Q: What are the target and the starting antibody?

A: The target is a DUF7673 domain-containing protein, possibly just one domain of it: MPEDQLKNTLDELFQYQTERPAIRKAGIDALVRLVPVALRDTGQSGVVARFLLGLYNGPAHPFDLTELRRLDVGLFDDFIAVLRLDNTPEQEVHTYLPNGDAIWQELRGNWA

The starting antibody Fv is: VH: EVKLHQSGAELVNPGASVKISCKAPGYSSGNNRREWVKQRPGHGLEWIGEIKIRKGETNYNEKFKDKATFTADTSSNTAYMQLSSLTSDDSAVYYCAKRNLRYWGQGTTVTVSS VL: DIELTQSPSSMYASLGERVTITCKASQDRKLPINWFQQKPGKSPKTLIYHTFFLEDGVPSRFSGSGSGQDYSLIISSLEFEDMGIYYCLQHGALPRTFGGGTKLELK

Q: Where do they meet?

A: The site combines a helix carrying Val35, Pro36 and Leu39, the loop residues Arg40 and Asp41, and the stretch from Pro98 to Ala112. Target residues have no prefix, while H: and L: mark the antibody's heavy and light chains, each numbered sequentially. All structures and effects on binding here are computed, not measured.

Q: The first round is L:Gly92→Ser, in CDR-L3, where the glycine grazes Gln105. What happens?

A: Predicted affinity is essentially unchanged. Serine also only grazes Gln105, so the starting design remains the reference, the best so far, on which each round builds.

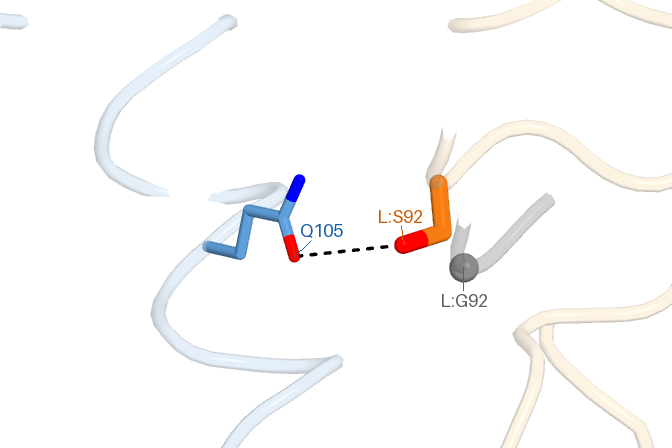
L:Gly92→Ser beside Gln105, with the old side chain gray, the new one orange and the target's residues blue. Throughout, dashed lines are the polar contacts of just the one model drawn; the text follows the consensus of the predictions, so the two can differ.

Q: What about L:Leu31→Met in CDR-L1? The leucine has no lasting contact with the target.

A: It scores above the start and becomes the reference. Methionine makes no lasting contact either, so the contacts don't explain the gain.

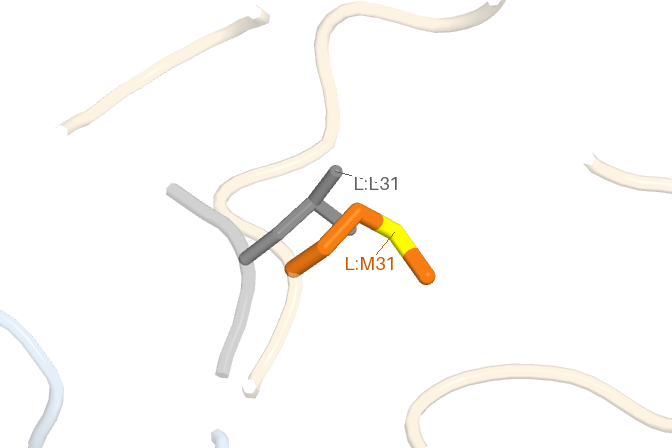
L:Leu31→Met, with no target residue near enough to draw.

Q: Next is H:Arg99→Gly + H:Tyr103→Lys + L:Phe52→Trp. In CDR-H3, the arginine forms a salt bridge with Asp41 and lies against Asn110, while the tyrosine brushes Arg40 and Asp41. In CDR-L2, the phenylalanine rests on Pro98 and Asn99.

A: Predicted affinity falls sharply, and the set is dropped. The complex can't be placed reliably, so there are no new contacts to read. Losing the salt bridge may contribute, but the three mutations can't be separated.

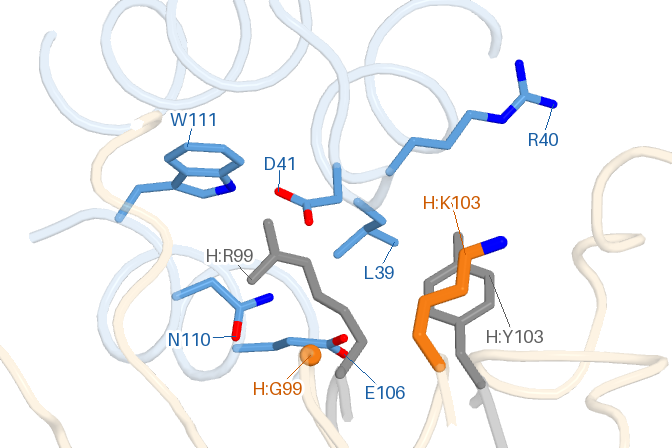
H:Arg99→Gly + H:Tyr103→Lys, with target residues including Arg40, Asp41 and Asn110.

Q: And H:Ser29→Glu + H:Tyr103→Met + L:Phe53→Tyr? The CDR-H1 serine skims Trp111, the tyrosine skims Arg40 and Asp41, and the CDR-L2 phenylalanine covers Val35, Pro36, Leu39 and Ile103.

A: This scores far below the reference. The glutamate pairs with Arg50 and leans on Trp111, but the methionine is out of contact and L:Tyr53 keeps only Val35 and Pro36. Heavy-chain contacts with Gly109 and Asn110 also go. A hydroxyl may suit that hydrophobic patch poorly, though it isn't tested alone.

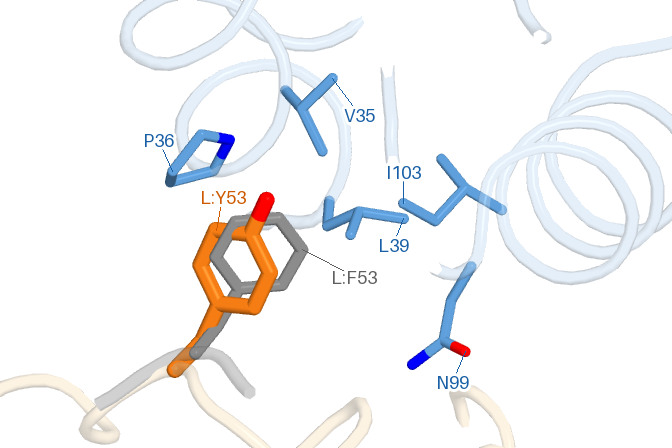
L:Phe53→Tyr, with Val35, Pro36, Leu39 and Ile103.

Q: How does H:Asn31→Ser + H:Arg33→Lys + H:Lys98→Ile fare? In CDR-H1, the asparagine hydrogen-bonds to the backbone of Gly109, Asn110 and Ala112, and the arginine to Asn110. The CDR-H3 lysine pairs with Asp41.

A: It scores level with the reference, which stays. None of the new residues holds a contact, although H:Arg99 gains a hydrogen bond to the Leu39 backbone and H:Arg102 is no longer near the like-charged Arg40. Either those shifts compensate, or the lost bonds contribute little.

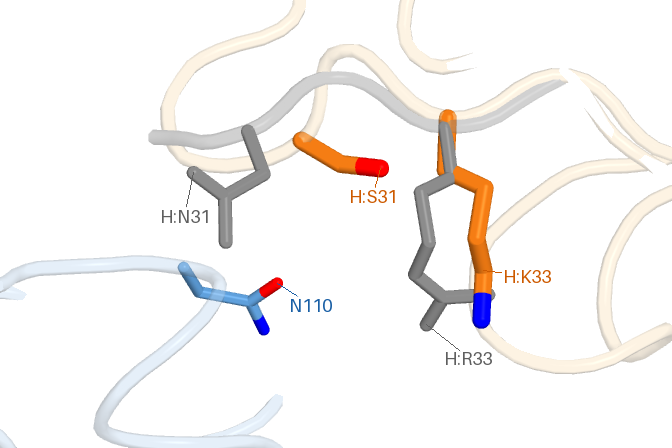
H:Asn31→Ser + H:Arg33→Lys near Asn110, with the old binder laid onto the new pose.

Q: Then comes H:Ser29→Glu + H:Arg99→Ser + H:Asn100→Arg. The serine skims Trp111, the arginine bridges to Asp41, and the CDR-H3 asparagine hydrogen-bonds to Glu106.

A: The predicted effect is negative, so it isn't kept. The glutamate sits against Trp111, H:Ser99 hydrogen-bonds to Asp41, and H:Arg100 gains a salt bridge with Glu106 and a hydrogen bond to Asn110. The new charge pair may not make up for the old one, and L:Pro32 also loses its packing against Ala102.

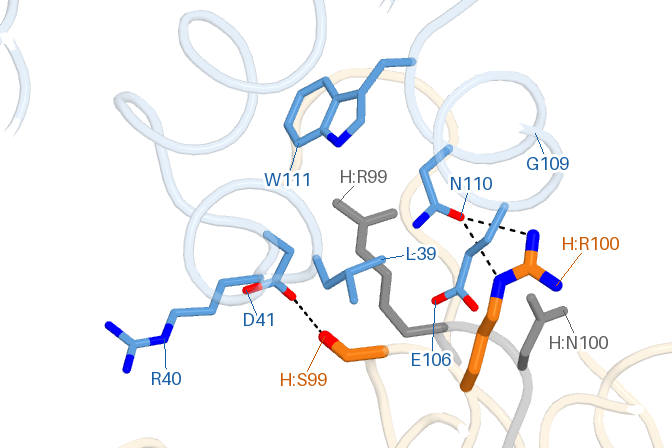
H:Arg99→Ser + H:Asn100→Arg, with Asp41, Glu106 and Asn110.

Q: What of H:Arg102→Ile + H:Tyr103→Leu + L:Phe53→Leu? The CDR-H3 arginine bonds to the Leu39 backbone near Arg40, the tyrosine brushes Arg40 and Asp41, and the phenylalanine covers the hydrophobic patch.

A: This design is predicted to bind more weakly and is set aside. The isoleucine just reaches Glu106, H:Leu103 holds no contact, and L:Leu53 only grazes Val35 and Leu39. CDR-H1 rearranges its contacts, and H:Arg99 loses its salt bridge. Thinner coverage of the patch is one plausible cause among several.

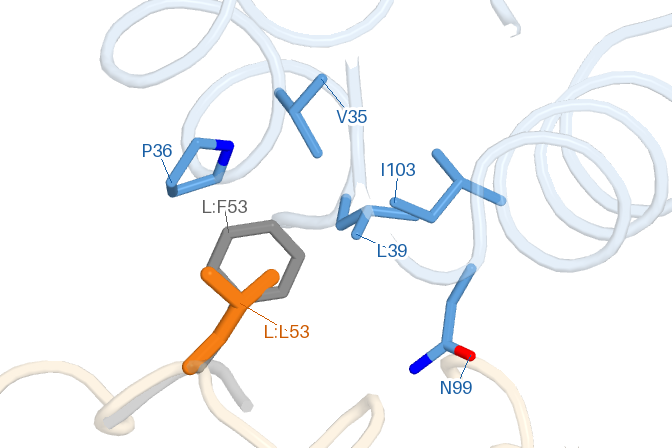
L:Phe53→Leu, with Val35, Pro36, Leu39 and Ile103.

Q: The next round is H:Arg33→Leu + H:Asn100→Arg + H:Leu101→Ile. The arginine hydrogen-bonds to Asn110 and the asparagine to Glu106, while the CDR-H3 leucine has no stable contact.

A: Predicted affinity falls, and the reference holds. H:Leu33 and H:Ile101 don't engage the target, and H:Arg100 lies against Glu106 without a salt bridge this time. Both designs with that arginine score lower, so it may fit poorly, but each carries other mutations.

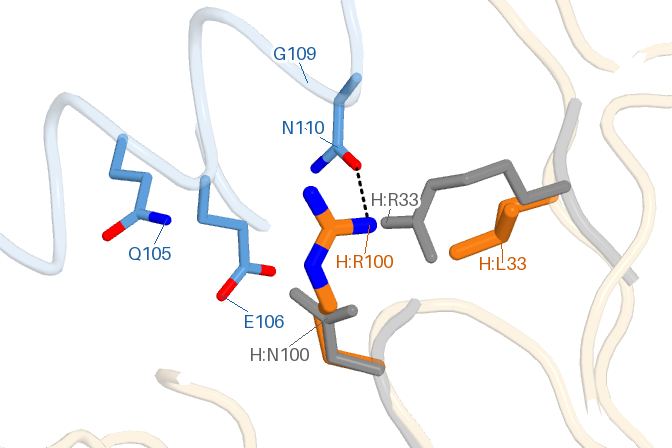
H:Asn100→Arg + H:Arg33→Leu, with Glu106 and Asn110.

Q: What does L:Asp56→Asn do? This CDR-L2 aspartate forms a salt bridge with Arg40.

A: The predicted effect is neutral, and the aspartate stays. Asparagine keeps only a glancing contact with Arg40. The bridge seems to add little, as is common for charge pairs exposed to water.

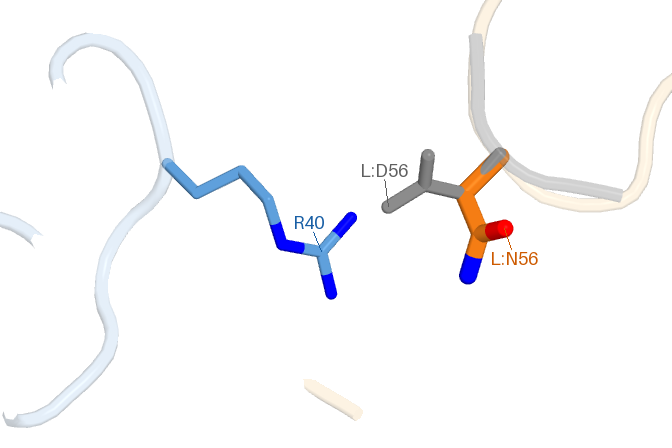
L:Asp56→Asn beside Arg40.

Q: And H:Ser28→Ala in CDR-H1, where the serine lightly touches Asp41 in the reference?

A: It scores about the same and isn't adopted. Alanine loses that touch, suggesting the hydroxyl matters little.

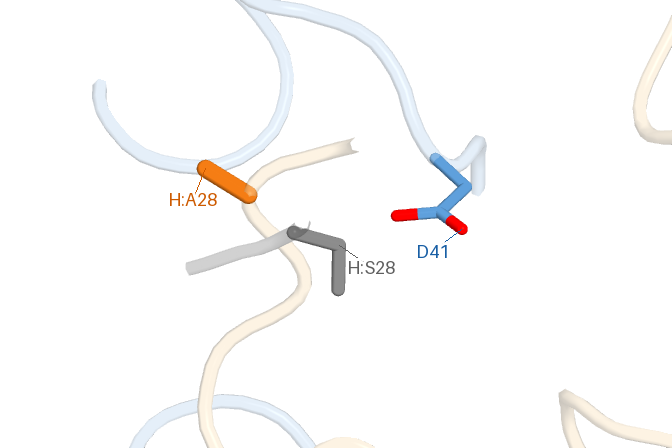
H:Ser28→Ala beside Asp41.

Q: How about L:Phe52→Leu? The ring rests on Pro98 and Asn99.

A: It scores below the reference, so phenylalanine stays. Leucine hardly reaches either residue. With only one mutation, the inference is firmer: a broad aromatic face probably packs against the proline ring better than a smaller, branched side chain does.

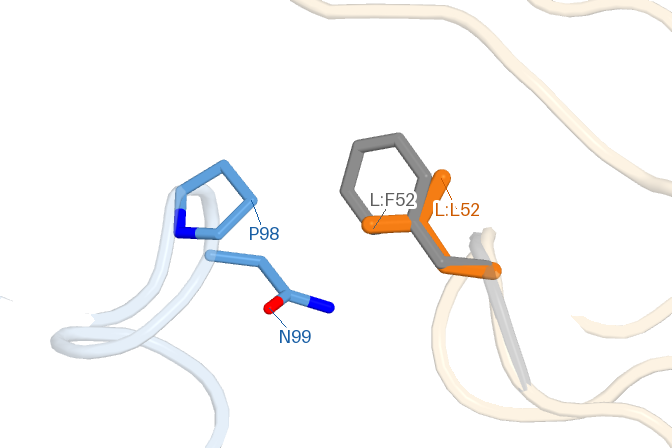
L:Phe52→Leu, with Pro98 and Asn99.

Q: Now H:Lys52→Arg + H:Asn100→Tyr + L:Arg29→Val. The asparagine hydrogen-bonds to Glu106, while the CDR-H2 lysine and CDR-L1 arginine have no persistent contacts.

A: Predicted affinity rises, and this becomes the reference. The tyrosine lies against Glu106, and the other two positions remain out of contact. L:Met31 now packs against Pro98 and Asn99, while H:Arg33 loses its bond to Asn110 and L:His50 its contact with Leu39. The added packing may explain the gain, but no single mutation can take the credit.

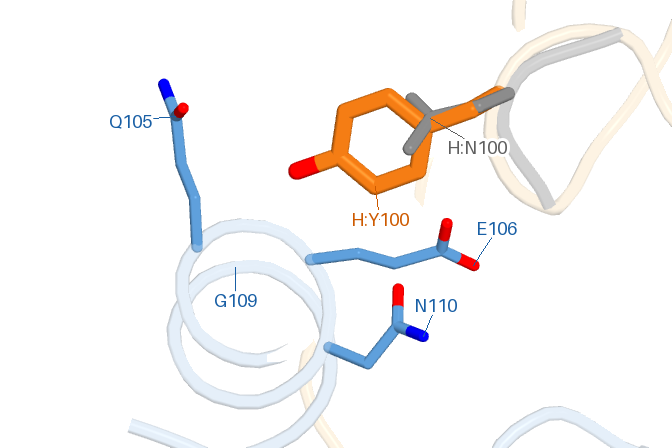
H:Asn100→Tyr, with Gln105, Glu106, Gly109 and Asn110.

Q: What happens with H:Arg54→Lys, at a CDR-H2 position with no regular target contact?

A: Predicted affinity holds steady, and the reference is unchanged. Lysine keeps the charge and likewise stays clear of the target.

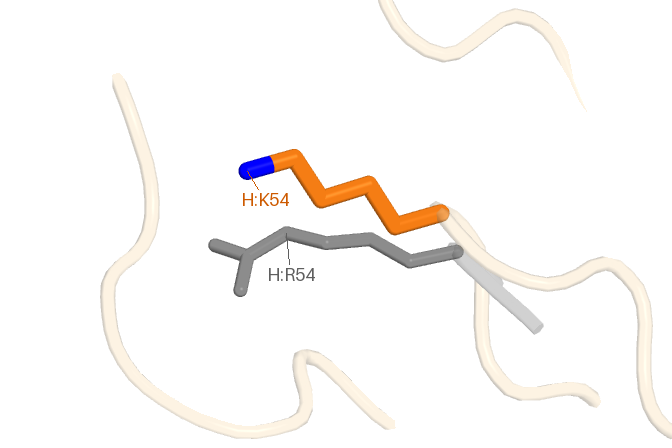
H:Arg54→Lys, with no target residue within drawing range.

Q: And H:Ser29→Met + H:Gly30→Tyr + L:Pro32→Leu? The serine now rests on Trp111, the neighboring glycine brushes Asn110 and Trp111, and the CDR-L1 proline sits against Ala102.

A: The predicted effect is strongly negative, and none is kept. Tyrosine takes over Trp111 from position 29, and leucine still meets Ala102. However, H:Asn31 loses its bond to Ala112, and L:His50 comes off Ala102. Replacing a flexible glycine and a rigid proline with bulky residues may reshape both loops.

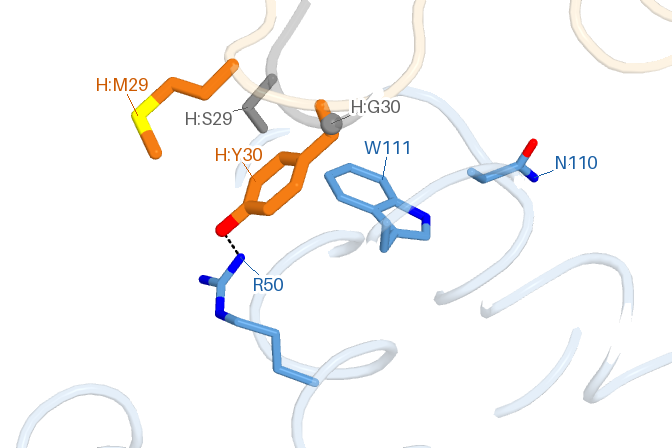
H:Gly30→Tyr + H:Ser29→Met, with Arg50, Asn110 and Trp111.

Q: What about H:Ser29→Pro, replacing that same serine against Trp111?

A: It scores on a par with the reference, so serine stays. Proline keeps the Trp111 contact, though H:Arg99 loses its bond to the Arg40 backbone. Either compact side chain seems to serve.

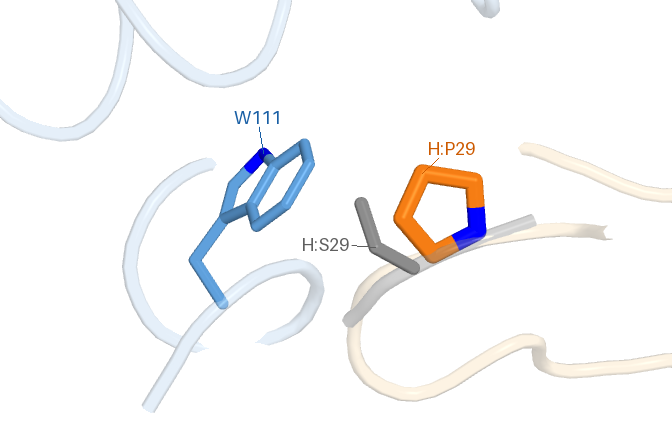
H:Ser29→Pro beside Trp111.

Q: Which design comes out best overall?

A: The one carrying L:Leu31→Met + H:Lys52→Arg + H:Asn100→Tyr + L:Arg29→Val. It scores far above the start, with moderate confidence in its predicted interface.

Its sequence is: VH: EVKLHQSGAELVNPGASVKISCKAPGYSSGNNRREWVKQRPGHGLEWIGEIRIRKGETNYNEKFKDKATFTADTSSNTAYMQLSSLTSDDSAVYYCAKRYLRYWGQGTTVTVSS VL: DIELTQSPSSMYASLGERVTITCKASQDVKMPINWFQQKPGKSPKTLIYHTFFLEDGVPSRFSGSGSGQDYSLIISSLEFEDMGIYYCLQHGALPRTFGGGTKLELK

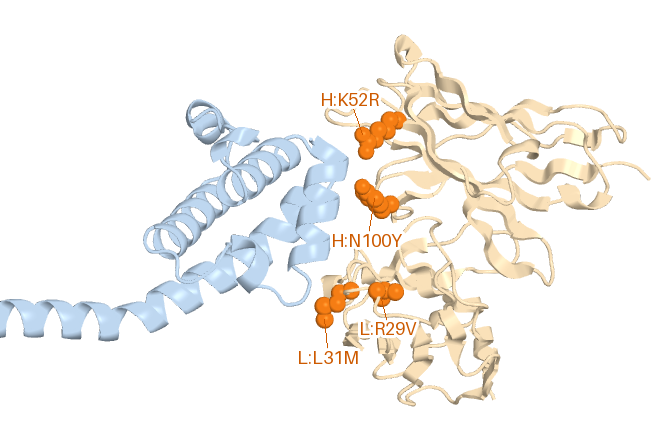
The whole final complex, with the target pale blue, the binder pale orange and the side chains that differ from the start as orange spheres.

Q: So what does this target want from a binder?

A: The predictions favor broad hydrophobic packing from the light chain. The clearest case is L:Phe52 on Pro98 and Asn99, joined by L:Met31, which helps even before it makes contact. L:Phe53 covers Val35, Pro36 and Ile103, while L:Tyr49, L:His50 and L:Pro32 meet Leu39, Glu106 and Ala102 respectively.

On the heavy chain, they favor a positive H:Arg99 against Asp41, an aromatic H:Tyr100 against Glu106, and a compact residue at H:29 beside Trp111, though this evidence comes mostly from combined mutations. Other polar contacts look more negotiable, including L:Asp56 with Arg40 and H:Arg33 with Asn110.

They argue against shrinking L:Phe52 to leucine. More tentatively, they disfavor replacing L:Phe53, H:Arg99 or H:Tyr103, putting arginine at H:100, and adding bulk at H:29, H:30 and L:32 together.